# Substitutions in a minibinder against an ImpA N-terminal domain-containing protein

The target is an ImpA N-terminal domain-containing protein from Rhodobacterales.

Target sequence: MDLDTLLAGFDGDAPSGPDLEYDAAFSDLAIAATAKGEQQVGDKVIDAEDADYAEVVKLGEALLEQTMDLRIAVYLAEAGLNRNGYPYFAQVLDYIRRALQDHWDTVHPQLDADDDNDPTERVNALVGLVDDATVLRQLRRAPLSDSKMMGRFSLRHVSVAKGEIVAPSDMENPPDMAAVGAALKDTPEEEMTEIRQSIGAALEHTAAIDAILAEHVPGQGPDFAPLQVLLKTGQAVIAECLGEAAPVAEDGALSDGEEGEASQAGGAPAAGAGVSGINSTNDVLRAIDLMLEYYARNEPSSPVPIFLKRAKRLVSADFITIMKDMASSGIAEVATIGGLSSDEYE

Starting binder: GYPEKFKGFLFFFERPYNALLDVFENNEVAEEDRELQERLVRRVAELAEKTAEDMANGTATDEQFEEVFKALKKFRKALALLKFKLRQ

Predicted complex (target, then binder):
């Protein structure tokens, strides 16, 4: 990416260009970036699919020629880690750093001028850089080595090699640390230097981003520690395996949950909220939550919660189905009047 | 123009709504926060339905589109703040 060109400022009264969030090109990018879970379509079961990272890079880079947008940059961080590794990731972090530093007043998502310049949307976009399921997942998979003979090993492989995690079922021939070290030593010197410099640059850019956010929106920025720990671990691994003095690495070991989410089973409903009547779908959901709390507290061996949780999911699905039906009907009618094909909505 | 941007409405509403459902399923959410989110979602749904009907009749106004996008923005900001609160 040519950052000087992308960040020079666009013509006219909009230095960061237009906000393209609701444009078709932006939705195409967001769709390409969405991993697909296992699905059933009619009688067919469709296997889970990763995001189309090549398409994300293509669409995201094209969009940055028209707008300065942190959401697009975060999509490129994830996809670029997958496609191009640490060097691309460092460039994306530098883009974000410079956009915040030089274009704070106009970069998208903009501050909400109608709400005392509320930074919530901008900060929420940057939280994506520490998202365990996307950016951090790809960071753990980015190659530290690139040896045709010895392999392309990542932090994920290092964690297995150190015995910090059990080898995942999708990891063929898990390495030991001798294999990781051999691969790093066999990586072409130019490439190894580029990776090491890129990890160092990513750390510098992350620290600068954190400082800019602390200045403009104190106490509201993301916690970048999970990102910094992974980058520092990469530095330490490379330094140790190449026989150099290692930087001090934090003891943030990669966990078994690198692919999972932190999930907390149902909470207590609001205390003191009795059932005053059931007049809406939301009232139904609230009543079910109260019943689930009763069983969890008083009758934990009861099988009734299994059925209540199923009912709760059916109520929620009905609500979203109604929303889809209302939106689809209106969009299809407008597309017909405007001369657009109806297949654009399926 | 506004009609073109509204064509993506289902996608731009559905994803945050599914995220909200995941938050409710996986977290202890205060009644006050739950009621706020549900109210904001209902408002988006009401405005979107009316706007879609008026688009079909050729009577939709730029103000209606602006109100739909404003309501969606309010919902997404409240969701983002709720997610920050739950991560603390």
């Amino acid at each position: 990416m040519d950052l000087d060109t992308l960040l020079a400022g666009f013509d006219g009264d909009a230095p960061s260009g237009p906000d393209l969030e609701y444009d078709a090109a932006f939705s195409d990018l967001a769709i390409a970036a969405t991993a697909k879970g296992e699905q059933q379509v009619g009688d067919k079961v469709i296997d889970a699919e990763d995001a189309d990272y090549a398409e994300v890079v293509k669409l995201g880079e094209a969009l940055l020629e028209q707008t300065m947008d942190l959401r697009i940059a975060v999509y490129l961080a994830e996809a670029g880690l997958n496609r191009n590794g640490y060097p691309y990731f460092a460039q994306v972090l530098d883009y974000i750093r410079r956009a915040l530093q030089d274009h704070w007043d106009t970069v998208h998502p903009q501050l909400d001028a109608d709400d005392d310049n509320d930074p919530t949307e901008r900060v929420n976009a940057l939280v994506g850089l520490v998202d365990d399921a996307t950016v951090l997942r790809q960071l753990r998979r980015a190659p530290l080595s690139d040896s045709k003979m010895m392999g392309r090993f990542s932090l994920r492989h290092v964690s297995v090699a150190k015995g910090e995690i059990v080898a995942p079922s999708d990891m063929e021939n898990p390495p030991d640390m001798a294999a990781v070290g051999a691969a790093l030593k066999d990586t072409p010197e130019e490439e190894m230097t580029e990776i090491r410099q890129s990890i160092g640059a990513a750390l510098e850019h992350t620290a600068a981003i954190d400082a800019i956010l602390a200045e403009h929106v104190p106490g509201q920025g993301p916690d970048f520690a999970p990102l910094q720990v992974l980058l520092k671990t990469g530095q330490a691994v490379i330094a140790e395996c190449l026989g150099e003095a290692a930087p001090v690495a934090e003891d943030g070991a990669l966990s078994d949950g690198e692919e999972g989410e932190a999930s907390q089973a149902g909470g207590a409903p609001a205390a003191g909220a009795g059932v005053s009547g059931i007049n809406s779908t939301n009232d139904v959901l609230r009543a079910i939550d109260l019943m689930l709390e009763y069983y969890a507290r008083n009758e934990p061996s009861s099988p009734v919660p299994i059925f209540l949780k199923r009912a709760k999911r059916l109520v929620s699905a009905d609500f979203i189905t109604i929303m889809k039906d209302m939106a689809s009907s209106g969009i299809a009618e407008v597309a017909t009047i405007g001369g657009l094909s109806s297949d654009e909505y399926e | 123009g506004y009609p073109e941007k509204f064509k993506g409405f289902l996608f731009f509403f559905e994803r945050p709504y599914n995220a909200l459902l995941d938050v409710f399923e996986n977290n202890e959410v205060a009644e006050e926060d739950r009621e706020l989110q549900e109210r904001l979602v209902r408002r988006v749904a009401e405005l979107a339905e009316k706007t879609a009907e008026d688009m079909a009749n050729g009577t939709a106004t730029d103000e209606q589109f602006e109100e739909v996008f404003k309501a969606l923005k309010k919902f997404r900001k409240a969701l983002a703040l709720l997610k920050f609160k739950l991560r603390q």

Every structure and binding effect described here is predicted by computation, not measured.

## Design 1: F11V

Q: The binder's F11, in helix 1, rests against S27, A30 and I31 on a target helix. What happens with F11V?

A: Computed binding goes down, and the starting sequence remains the working design. V11 keeps only I31. Elsewhere, binder K73 and K77 lose their packing against target D112 and E121, respectively. Valine is hydrophobic too, but probably too short to cover the patch that phenylalanine spans.

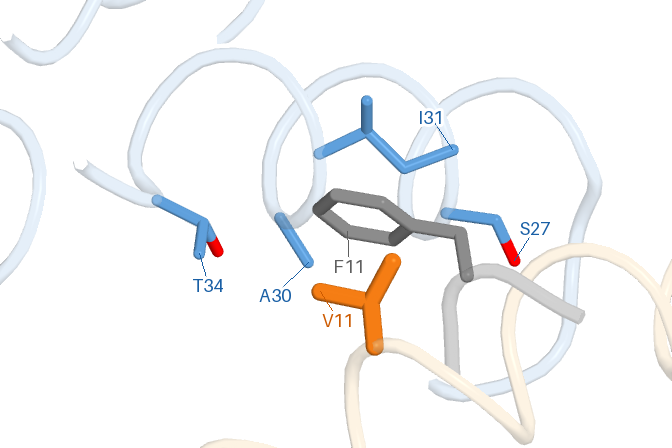
F11V beside target S27, A30, I31 and T34, with the old side chain gray, the new one orange and target residues blue. Here and below, any dashes link polar atoms that lie close in one sampled model; a bond that most other predictions lack is treated as absent in the text.

## Design 2: K7E

Q: Binder K7, in helix 1, only grazes target I331. Does reversing its charge with K7E matter?

A: The substitution is predicted to be neutral and is not kept. E7 has no lasting contact with the target. The binder shifts, losing the salt bridge from its E14 to target K324, along with its Y17 and E31 contacts to target I320 and A270. These losses do not explain the unchanged outcome.

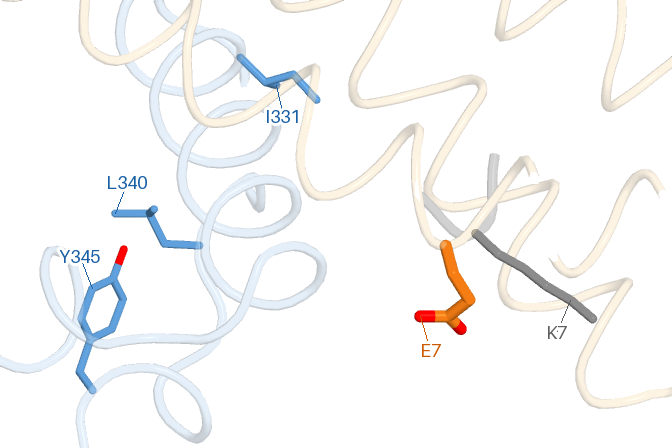
K7E with target I331, L340 and Y345.

## Design 3: K5E

Q: Nearby, binder K5 lies against target Y22. How does the same charge reversal, K5E, fare here?

A: It is expected to hurt badly and is dropped. The binder can no longer be placed reliably, so there are no new contacts to inspect. Target Y22 sits between the acidic E21 and D23, which plausibly welcome lysine and repel glutamate.

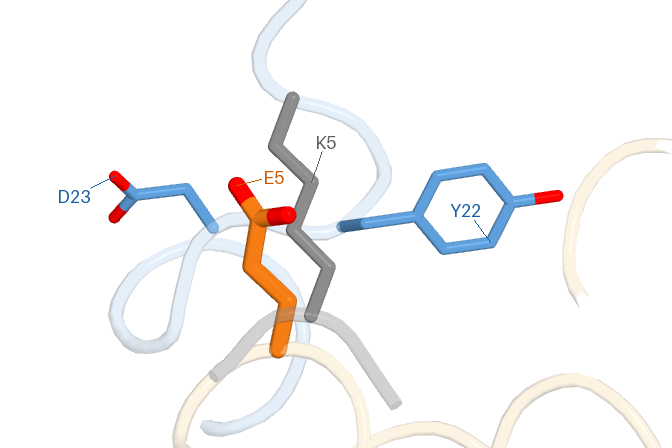
K5E with target Y22 and D23.

## Design 4: F12Y

Q: Binder F12, in helix 1, nestles among target E21, Y22, F26 and S27. What does adding a hydroxyl through F12Y do?

A: Computed binding falls sharply, so F12 stays. No dependable bound arrangement emerges. The ring may fit too closely to allow a hydroxyl, or the new polar group may be buried without a hydrogen-bond partner.

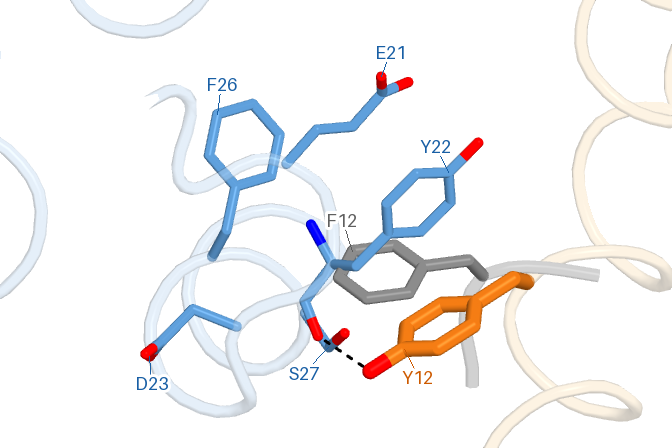
F12Y among target E21, Y22, D23, F26 and S27.

## Design 5: F11Y

Q: F11Y adds a hydroxyl to the binder ring that covers target S27, A30 and I31. How does it compare with the working design?

A: It is far inferior by the score and is discarded. The binder's position becomes uncertain. Taken with F11V, this suggests that the patch needs both reach and a nonpolar tip: valine lacks the first, and tyrosine the second.

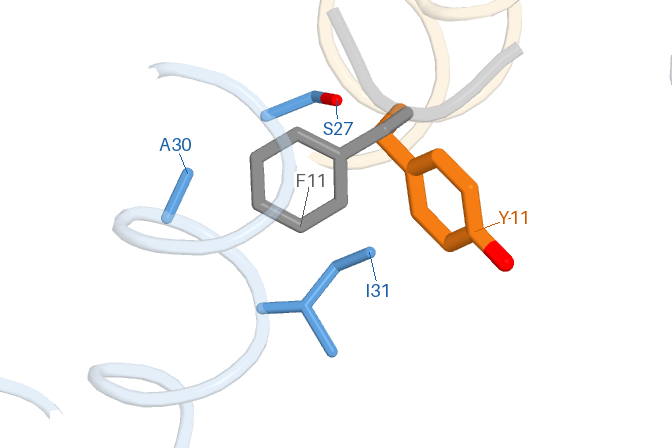
F11Y beside target S27, A30 and I31.

## Design 6: F6R

Q: Binder F6, in helix 1, makes no consistent contact with the target. What follows from F6R?

A: The substitution is predicted to be strongly deleterious and is not carried forward. The modelled complex is unreliable, and the starting contacts offer no explanation. Replacing a hydrophobic ring with a charge might disturb the binder's own packing or its approach to the target.

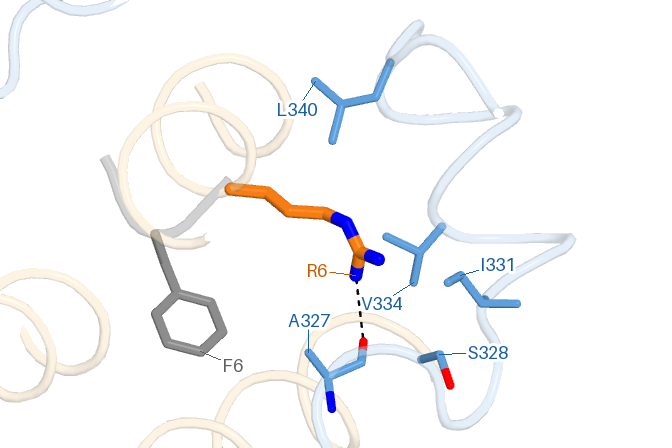
F6R with target A327, S328, I331, V334 and L340.

## Design 7: R15P

Q: Binder R15, in helix 1, forms a hydrogen bond with target Y75. What is the effect of R15P?

A: Computed binding drops steeply, and R15 is retained. The prediction finds no trustworthy placement for the binder. Proline cannot donate arginine's hydrogen bonds, and directly before the binder's P16 it may also distort the helix. Either effect could be responsible.

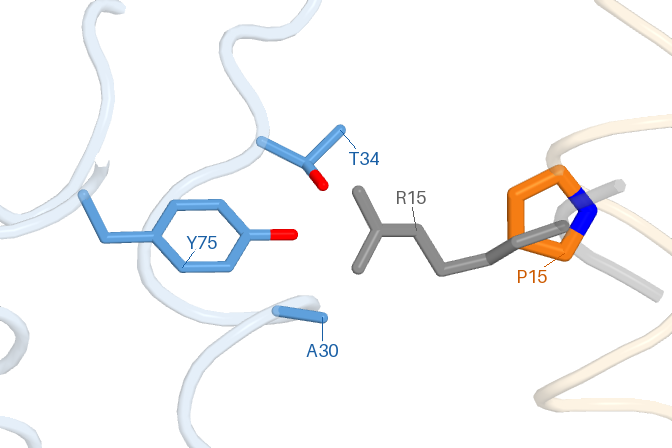
R15P with target A30, T34 and Y75.

## Design 8: E49R

Q: In helix 2, binder E49 leans on target M326. How does E49R, with its longer, positive side chain, perform?

A: It is expected to hurt, so the working design is unchanged. R49 only brushes target M326 and I331. The binder moves, and its E31 and K73 lose their packing against target A270 and D112. Arginine's extra bulk may prevent helix 2 from settling as before.

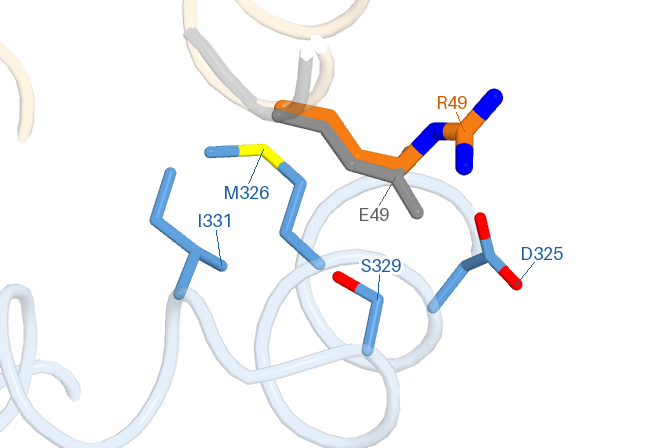
E49R with target D325, M326, S329 and I331, the old binder overlaid on the new pose.

## Design 9: P16E

Q: Binder P16 lies within helix 1 and has no stable target contact. What does P16E change?

A: Computed binding goes up greatly, and this becomes the working design. E16 has no stable target contact either. Elsewhere, binder F9 now meets target Y22, while binder L10, Y17 and E31 leave target A327, I320 and A270, respectively. The benefit is probably indirect. Proline lacks the backbone NH used in helical hydrogen bonding, so replacing it may let helix 1 form more regularly and present its side chains better.

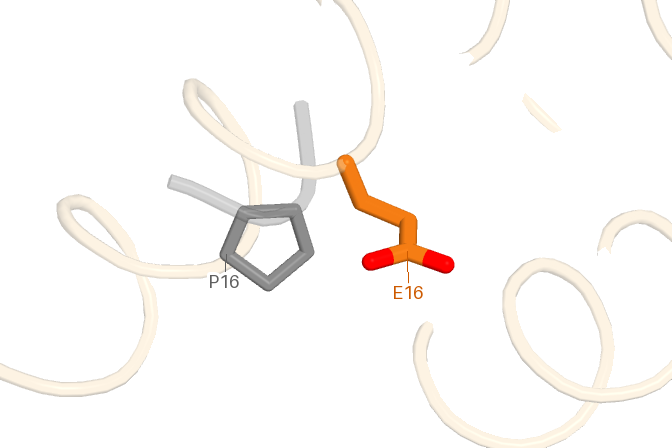
P16E, with no target residue near enough to draw.

## Design 10: E28D

Q: The working design now carries P16E. Its E28, in a loop, does not regularly touch the target. Does shortening it with E28D make a difference?

A: Computed binding stays about level, and E28 remains. D28 makes only glancing contact with target S263 and A265. Keeping the same charge at a peripheral position probably changes little.

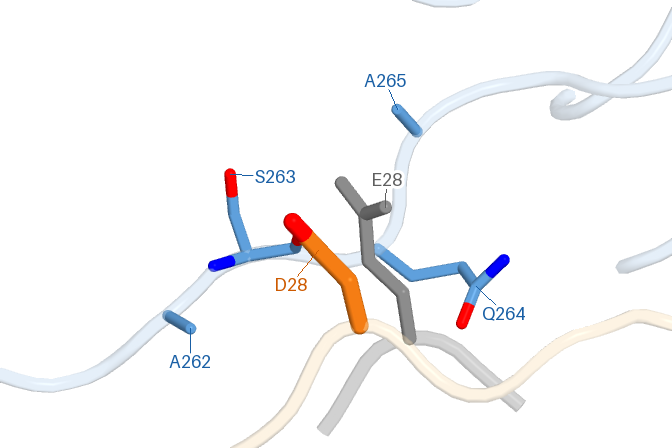
E28D near target A262, S263, Q264 and A265.

## Design 11: L10I

Q: In the working design, L10 of helix 1 sits against target M323 and K324. What comes of switching to its isomer with L10I?

A: The two designs are comparable by the score, so leucine stays. I10 holds on to K324 but not M323, while binder Y17 regains target I320. The loss and gain may offset each other.

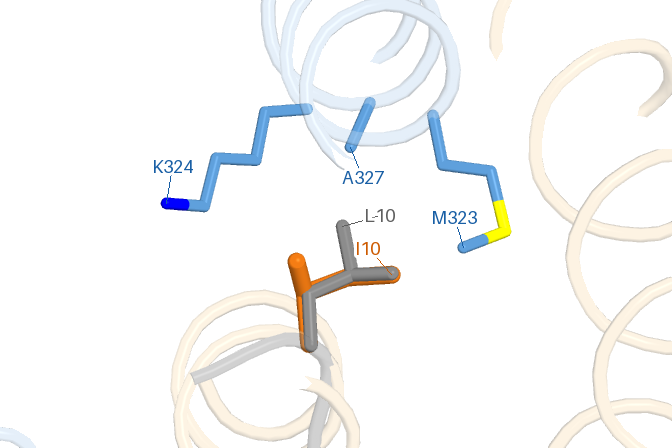
L10I with target M323, K324 and A327.

## Design 12: A56L

Q: Binder A56, in helix 2, lightly touches target G330 and E333. What does the larger side chain of A56L bring?

A: It is expected neither to help nor to hurt, and is left out. L56 settles against target S329 and G330. These small residues probably offer leucine little hydrophobic surface to bury.

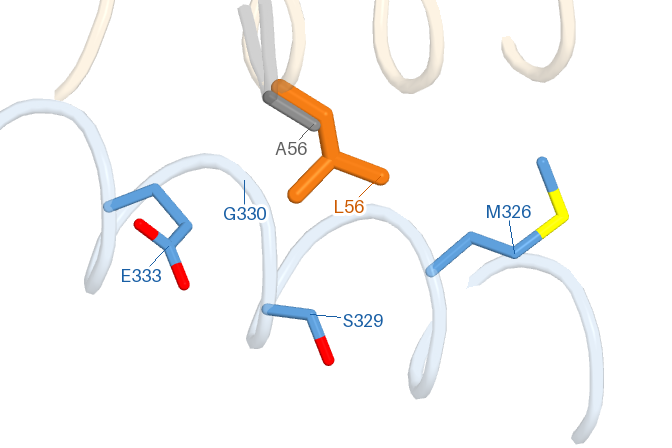
A56L with target M326, S329, G330 and E333.

## Design 13: N27H

Q: Binder N27, in a loop, has a backbone hydrogen bond to target S263. How does N27H turn out?

A: The predicted effect is neutral, and the working design keeps N27. H27 has no persistent target contact. The lost hydrogen bond seems to contribute little, perhaps because water readily replaces it at a loop.

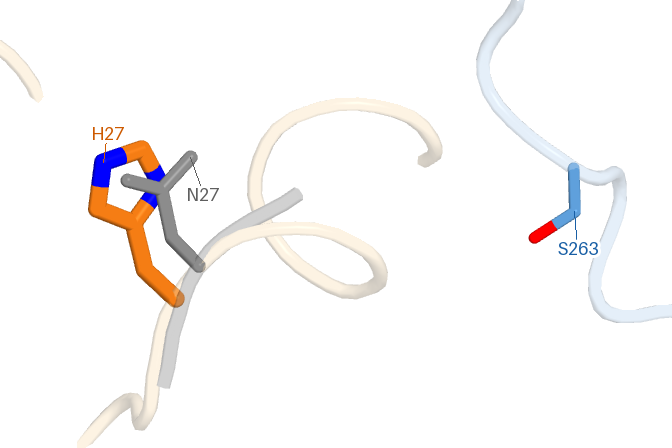
N27H near target S263.

## Design 14: L72M

Q: In helix 3, binder L72 presses against target Y22. What results from L72M, which introduces an unbranched side chain?

A: The substitution is predicted to be beneficial and joins the working design. M72 only skims Y22, and binder E38 comes near the similarly charged target E293, so the contacts do not account for the gain. Methionine's flexibility might ease the packing of neighbouring side chains.

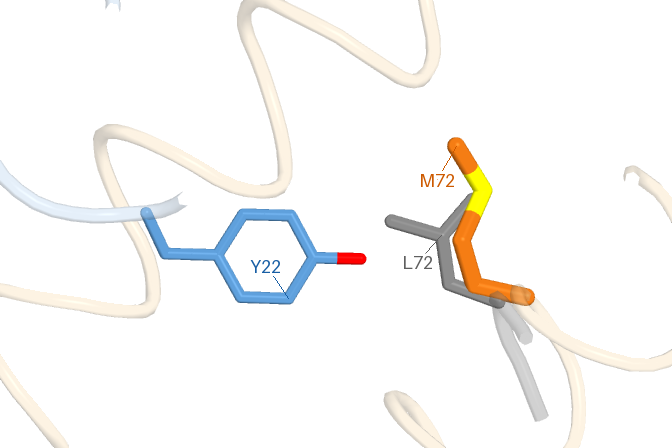
L72M beside target Y22.

## The final design

The best design carries P16E and L72M. Its computed binding is far above that of the starting binder, and its interface is predicted with confidence.

Final binder: GYPEKFKGFLFFFEREYNALLDVFENNEVAEEDRELQERLVRRVAELAEKTAEDMANGTATDEQFEEVFKAMKKFRKALALLKFKLRQ

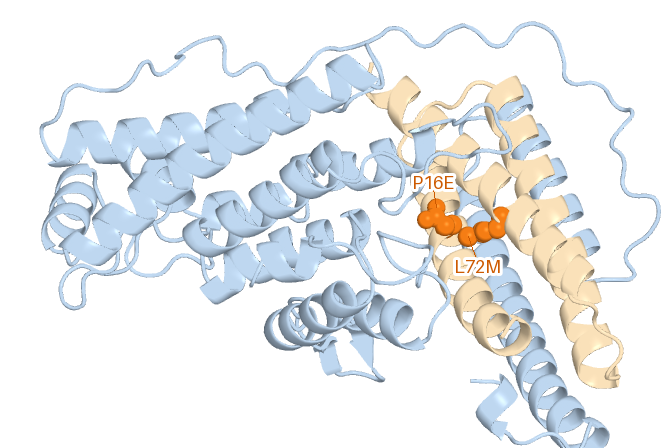
The whole final complex, with the target pale blue, the binder pale orange and the substituted side chains E16 and M72 as orange spheres.

## What this target wants from a binder

The predictions favor phenylalanine at binder positions 11 and 12, covering target E21, Y22, F26, S27, A30 and I31. They also favor keeping binder K5, F6 and R15. In the final model, K5 touches target Y22 and forms a salt bridge with D23, F6 reaches target A327, and R15 hydrogen-bonds to target T34.

Glutamate is preferred to proline at binder position 16, probably for the sake of the helix, and to arginine at 49. Methionine is preferred to leucine at 72. The substitutions tried at 7, 10, 27, 28 and 56 make little predicted difference.

The model also pairs the binder's positive K73, R76 and K77 with an acidic target surface that includes E21, D112, D115 and D118. The binder's negative E14 pairs with target K324, and its D22 and E25 with target R313. No design tests these binder positions.

The predictions argue against shrinking the binder's F11, adding a hydroxyl at 11 or 12, placing an acid at 5 or arginine at 6, and having proline at 15 or 16.